The target was a NUDIX hydrolase from Actinomycetes.

Target sequence: MEITQVYGWLVDGHGRVMARIDDGHWGLPGGTPELYDSDRVATLVREVDEEVQVRIADPVYLGYQEVLHPNHRSHAQLRMVARITELLPRRPDPDNGRIHGRILASFDAVLDGLNWGPSTEGQAECARRIAEARWGLPVMSPTAGPALD

Starting minibinder sequence: MEVTNKMYEAGGHLVSLSKERYKDEDGDTVTVLGAFLSSAPLYEDADEEELEELEEFFEEIEEELEEEEDEDSEELAARLRRFRRRLRRLRR

In silico complex, binder last:
Amino acid sequence: MEITQVYGWLVDGHGRVMARIDDGHWGLPGGTPELYDSDRVATLVREVDEEVQVRIADPVYLGYQEVLHPNHRSHAQLRMVARITELLPRRPDPDNGRIHGRILASFDAVLDGLNWGPSTEGQAECARRIAEARWGLPVMSPTAGPALD
Amino acid sequence: MEVTNKMYEAGGHLVSLSKERYKDEDGDTVTVLGAFLSSAPLYEDADEEELEELEEFFEEIEEELEEEEDEDSEELAARLRRFRRRLRRLRR
């Protein structure tokens, strides 16, 4: 099955997660691989820069979702976890000129904001454990409150 | 929306398997199947002992799912087998 999208749980040094917000709807940063992306990590790096203006390091594989649609080709969405190394000034998305809302918040707050249902809880918990185990980030008790811009 | 969500934990590993079905705005039923592992990066670099322990854990999960004898559990077992194949492609 073809990987057609790449999304990431991006965690900062305070243990907060980055979400994109458009028209009140929350999402994870990410998107569709382009032909010039050398690999899936390159796709994630490009998309998070374009959508939420962050630099990331140490991206790792988390898992994936398969989407089965009766009238469209089935596809897979790769999920990754990465460490935020820099928060850059907001810029228009080159694809559509939009400046997306972005928020840094706890894993629990992002889960609530995404509102994707109970299946997302396991995905988020796996991501939280990766961030804690690999990077020692304070994901259980973030050291800073939410930040929205 | 119909949701089946299973989480399994042993030896510091968390496996999350999910199946969701919903109708989109055209009335089509869309199925989303998820598989996630809290130690996926370890699978890439695991030594033989660590890998054997993780594979035994996957086999136990598959056996539990098959024993439940329902369609959703069978589909999640198949999902886990596919996920294991993808993980193996990550190895060095």

All structures and binding effects described here were predicted by computation, not measured.

## Candidate 1

S38L/R86I was disfavored by the calculation, so the starting design remained the running best. On the binder's third strand, Leu38 kept serine's contacts with target Cys126 and Arg129 and also reached Ile130. In its second helix, Ile86 lay against target Tyr64, as arginine had. Leucine may have crowded the target's helix, but neither substitution was tested alone.

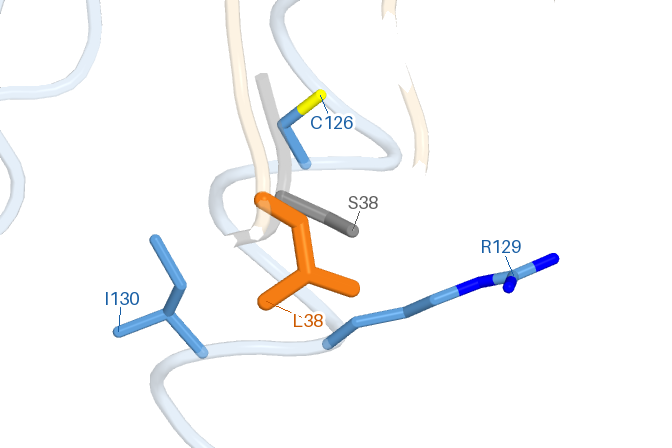
S38L beside target Cys126, Arg129 and Ile130, with the old side chain gray, the new one orange and target residues blue. Throughout, dashed lines are the polar contacts of just the one model drawn; the text goes by what most predictions agree on, which may be fewer bonds.

## Candidate 2

L33F/L90I was more likely to bind, by the model, and became the running best. Third-strand Phe33 preserved leucine's backbone hydrogen bond with target Glu66 and its packing against Leu68, while second-helix Ile90 still met target Tyr61. Elsewhere, binder Val32 reached target Val67, and binder Asp45 formed a salt bridge with target Arg134. The unchanged contacts at the substituted positions left the gain unexplained.

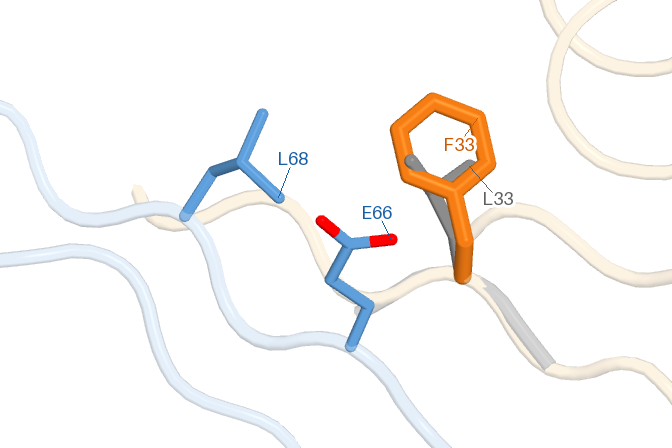
L33F with target Glu66 and Leu68.

## Candidate 3

D24H/L37F was predicted to be severely damaging and was dropped. In the binder, second-strand Asp24 had hydrogen-bonded to target His69, and third-strand Leu37 had paired its backbone with target Leu62. The variant could not be placed reliably, so its contacts were unknown.

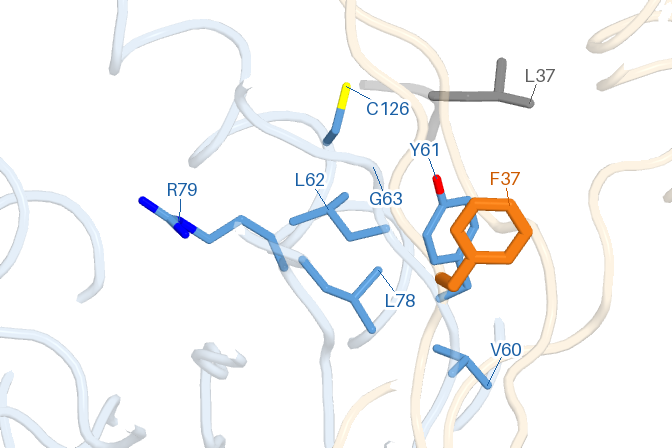
L37F laid onto the earlier pose, near target Val60, Tyr61 and Leu62.

## Candidate 4

The calculation strongly disfavored V30E/F36Y, and the running best stood. Both positions lay on the binder's third strand, where Glu30 kept valine's contact with target His69. Phe36 had nestled between the target's strand and helix; tyrosine added hydrogen bonds to target Gln65 and Gln123 but lost Leu62. Burying a hydroxyl may have cost more than those bonds returned, though the new charge at position 30 could also have mattered.

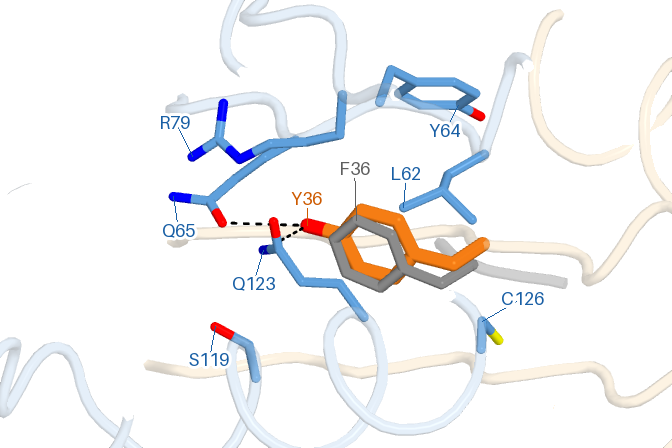
F36Y among target Leu62, Tyr64, Gln65, Gln123 and Cys126.

## Candidate 5

With F33P/E44H, the design was far less likely to bind, by the model, and was discarded. Binder Phe33 had paired with target Glu66, whereas binder loop residue Glu44 had only grazed target Val60 and Tyr61. No dependable complex emerged. Proline lacks a backbone amide hydrogen, so it plausibly disrupted the strand pairing.

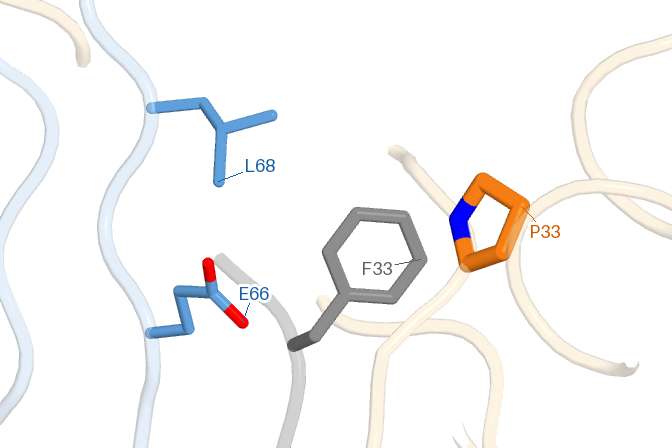
F33P overlaid on the earlier pose, with target Glu66 and Leu68.

## Candidate 6

R79L was predicted to be advantageous and joined the running best. In the binder's second helix, Arg79 had made a backbone hydrogen bond to target Tyr64 and a salt bridge with Glu66; leucine merely brushed those residues. The contacts did not explain the gain, although removing a charge near binder Arg82 may have eased repulsion.

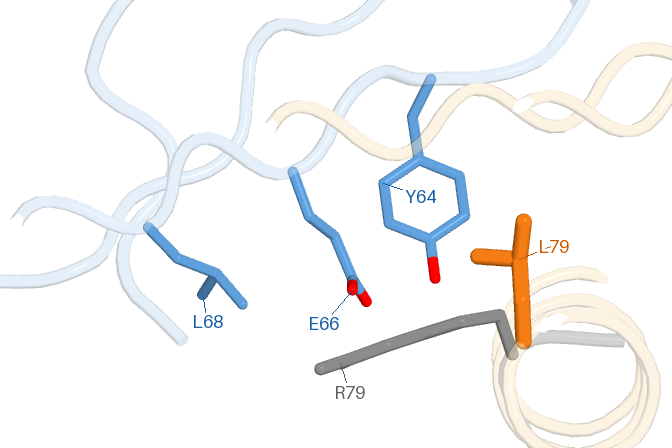
R79L near target Tyr64, Glu66 and Leu68.

## Candidate 7

V3T was predicted to be tolerated, leaving the running best unchanged. On the binder's first strand, valine had rested against target Pro118, while the similarly shaped threonine only skimmed Pro118 and Ser119. That packing apparently contributed little.

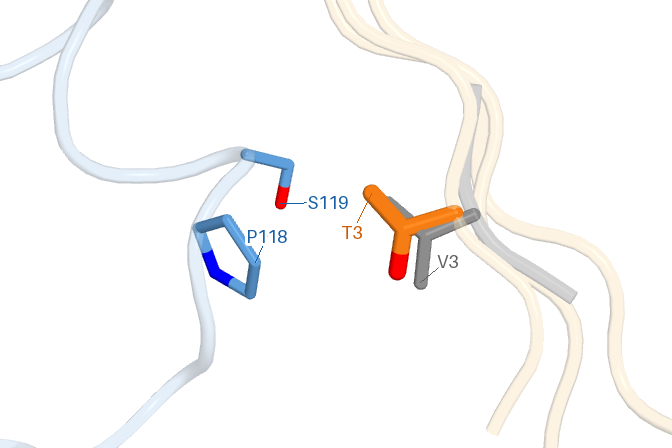
V3T beside target Pro118 and Ser119.

## Candidate 8

The calculation was essentially indifferent to S38A/L79I, which was not kept. Binder Ala38 retained serine's contact with target Cys126 and exchanged Arg129 for Ile130. Binder Ile79 sat more firmly against target Glu66 than leucine had. Either both effects were small or they offset each other.

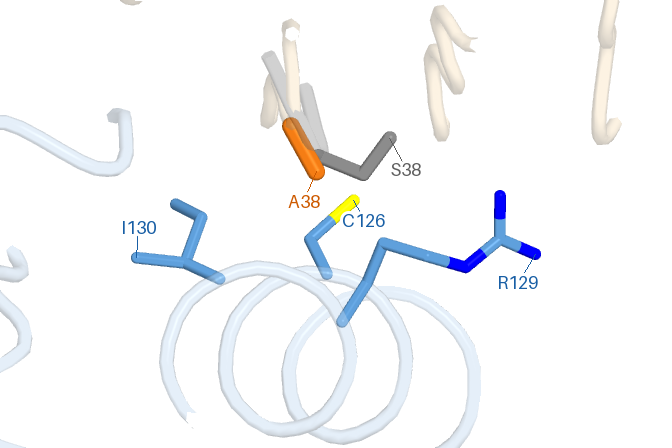
S38A with target Cys126, Arg129 and Ile130.

## Candidate 9

R82Y made the design less likely to bind, by the model, so arginine stayed. This position in the binder's second helix traded a salt bridge with target Glu66 for packing against Tyr64. Since the substitution came alone, it suggested that the charge pair was worth more here than an aromatic contact.

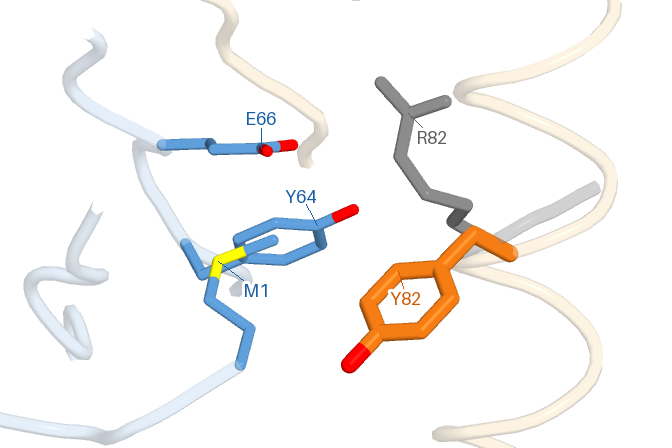
R82Y near target Met1, Tyr64 and Glu66.

## Candidate 10

E9D/L37E was heavily disfavored by the calculation and set aside. Glu9, on the binder's first strand, had formed a salt bridge with target Arg129, and binder Leu37 had paired with target Leu62. The new binding geometry was uncertain. Aspartate may have been too short for the bridge, or glutamate poorly suited to the pairing strand.

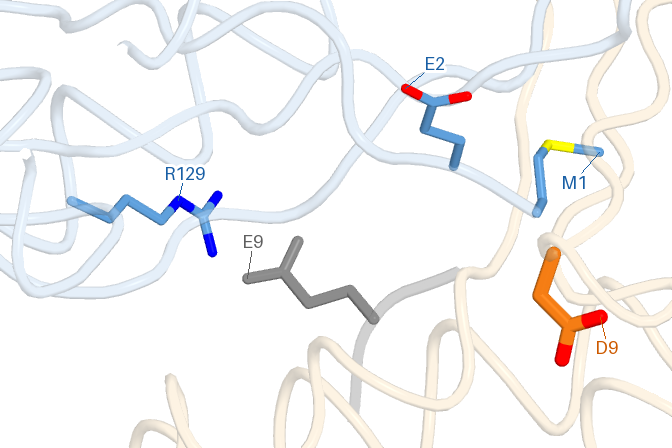
E9D placed on the earlier pose, with target Met1, Glu2 and Arg129.

## Candidate 11

E9Y/R82A was much less likely to bind, by the model, and went no further. It removed the binder charges that had paired with target Arg129 and Glu66, respectively. Losing those salt bridges was a reasonable explanation, but there was no trustworthy structure to support it.

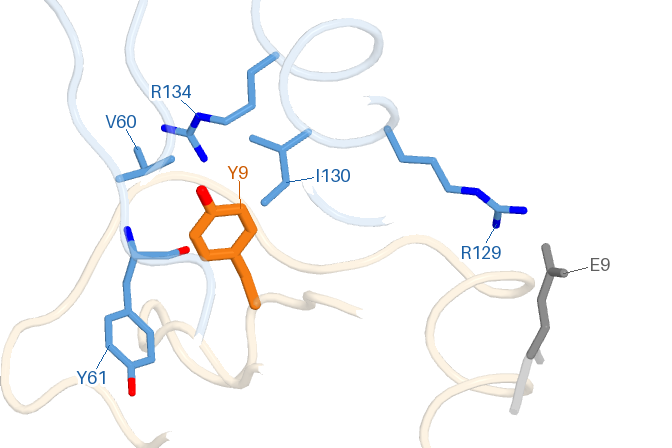
E9Y superimposed on the earlier pose, near target Arg129, Ile130 and Arg134.

## Candidate 12

The calculation favored S38A/I90L, making it the running best. Binder Ala38 again touched target Cys126 and Ile130 in place of Cys126 and Arg129, and the restored Leu90 kept the contact with target Tyr61. In the binder's loop, Leu42 gained target Val60 and Arg134 as Pro41 released Val60. A small nonpolar side chain may have suited the target's helix, but S38A had brought no net gain alongside L79I, so the credit belonged to the pair.

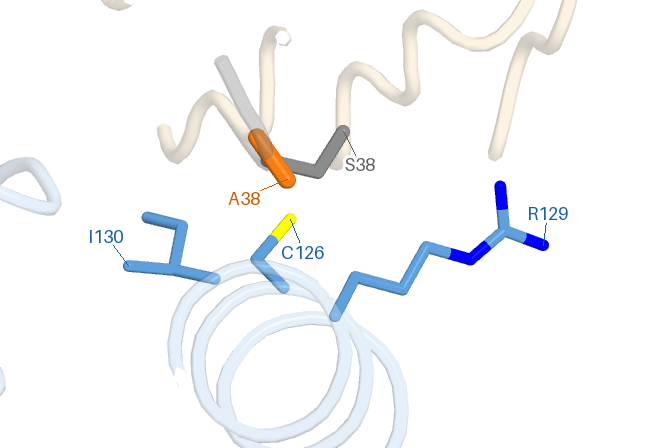
S38A against target Cys126, Arg129 and Ile130.

## Candidate 13

E9S/A38S was predicted to be highly damaging and was rejected. Binder Glu9 had bridged to target Arg129, and binder Ala38 had met target Cys126 and Ile130; their replacements could not be positioned with confidence. Because earlier designs had accommodated Ser38, suspicion fell mainly on losing Glu9.

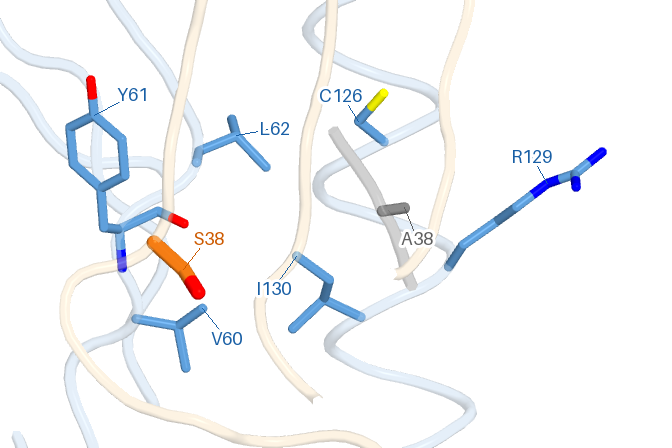
A38S laid onto the earlier pose, near target Cys126, Arg129 and Ile130.

## Candidate 14

By the model, E20S/L37F was far less likely to bind, and the running best held. Glu20, on the binder's second strand, had hydrogen-bonded to target Ser119, whereas serine found no consistent partner. Binder Phe37 lost the backbone pairing with target Leu62 and only grazed Gly63 and Tyr64 as the binder shifted. This echoed the earlier L37F result, again without isolating that substitution.

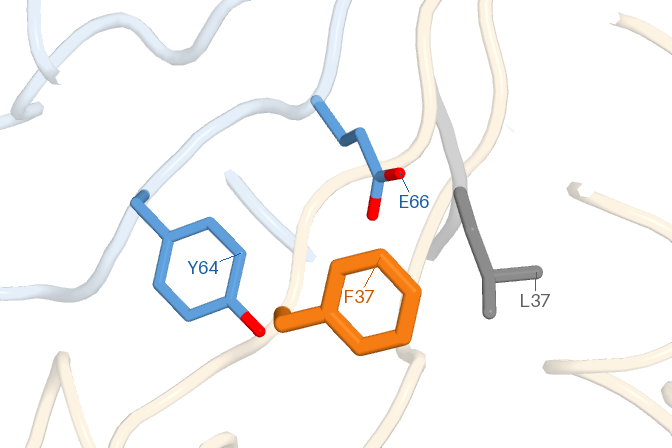
L37F with the old binder laid onto the new pose, beside target Tyr64 and Glu66.

## Candidate 15

L14M/L79F was neither favored nor disfavored by the calculation and was not adopted. On the binder's second strand, methionine covered target Glu125, Cys126 and Arg129, just as leucine had. Binder Phe79 pressed more closely than leucine against target Tyr64 and Glu66, without evident benefit.

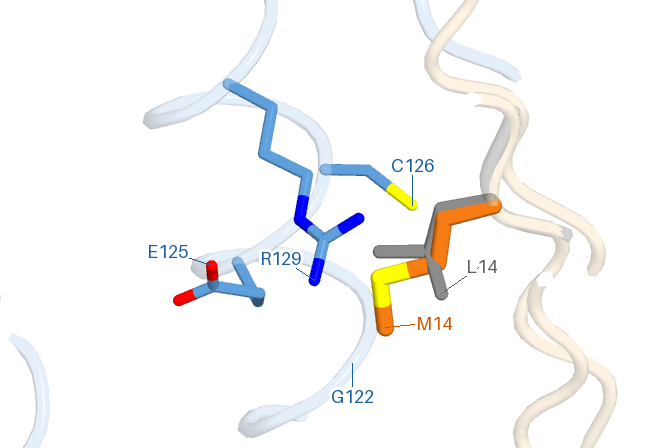
L14M with target Gly122, Glu125, Cys126 and Arg129.

## Candidate 16

A35I/R86F was predicted to be tolerated, but did not displace the running best. On the binder's third strand, Ile35 kept the backbone bond with target Tyr64 and added packing there. Binder Phe86 reached target Tyr61 as well as Tyr64, while binder Phe83 and Leu87 lost Tyr61. Packing seemed to have been redistributed more than improved.

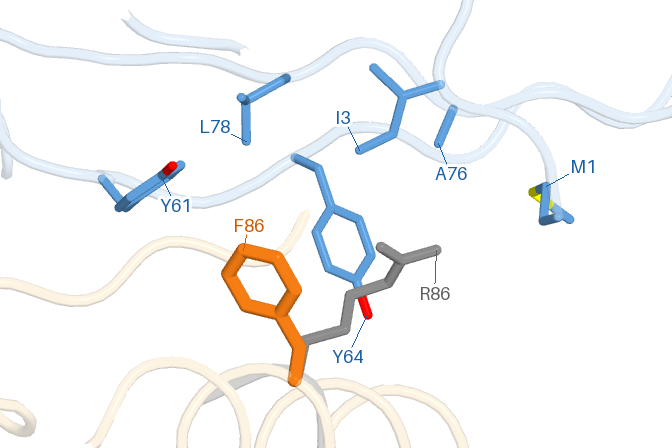
R86F among target residues including Tyr61 and Tyr64.

## Candidate 17

F33R left the design about as likely to bind, by the model, and phenylalanine was retained. Binder Arg33 preserved the backbone bond with target Glu66 and the contact with Leu68, adding a salt bridge to Glu66. Arginine's long aliphatic stem may have stood in for the ring, with the exposed charge pair adding little.

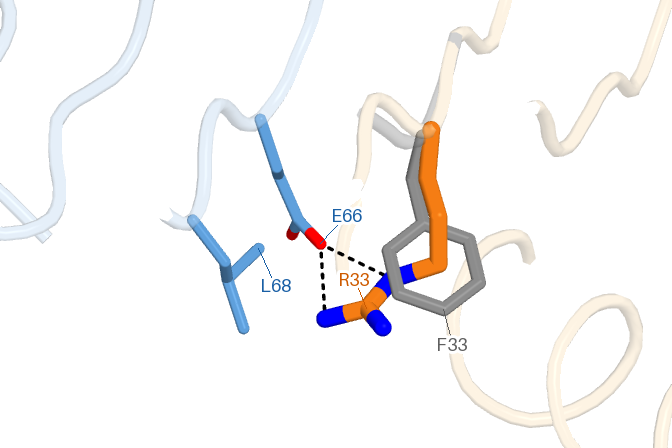
F33R beside target Glu66 and Leu68.

## The overall best

Candidate 12 ranked best, carrying L33F/S38A/R79L relative to the start. By the model, it was far more likely to bind than the starting design, and its interface was predicted with confidence.

Final sequence: MEVTNKMYEAGGHLVSLSKERYKDEDGDTVTVFGAFLASAPLYEDADEEELEELEEFFEEIEEELEEEEDEDSEELAALLRRFRRRLRRLRR

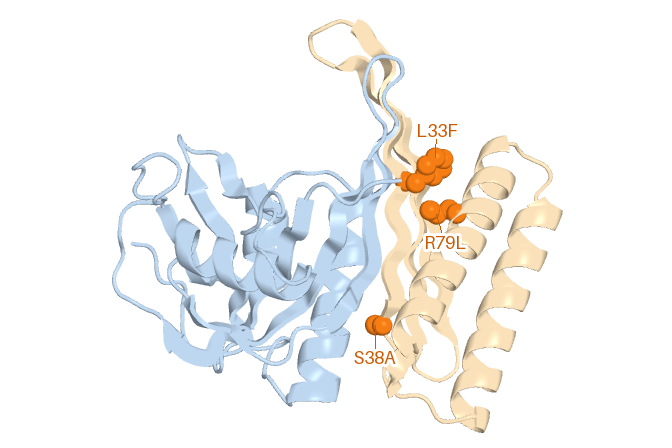
The final complex, with the target pale blue, the binder pale orange and side chains that differ from the start as orange spheres.

Against this target, the predictions favored a binder that extended the target's sheet, with binder positions 31, 33, 35 and 37 pairing backbones with target Leu68, Glu66, Tyr64 and Leu62. Along that binder strand, they supported phenylalanine or arginine at 33, phenylalanine at 36, leucine at 37 and a small residue at 38. Nonpolar binder side chains flanked it: leucine or methionine at 14 against the target's helix, and Phe83, Leu87 and Leu90 around target Tyr61. At binder position 79, leucine was preferred to arginine.

The favored designs also kept binder Glu9 and Arg82 opposite target Arg129 and Glu66, and binder Glu20 and Asp24 hydrogen-bonded to target Ser119 and His69. Of these, only Arg82 was tested alone. Largely on the evidence of paired substitutions, the predictions argued against removing those polar partners, and against proline at binder position 33, tyrosine at 36, phenylalanine or glutamate at 37, and leucine at 38.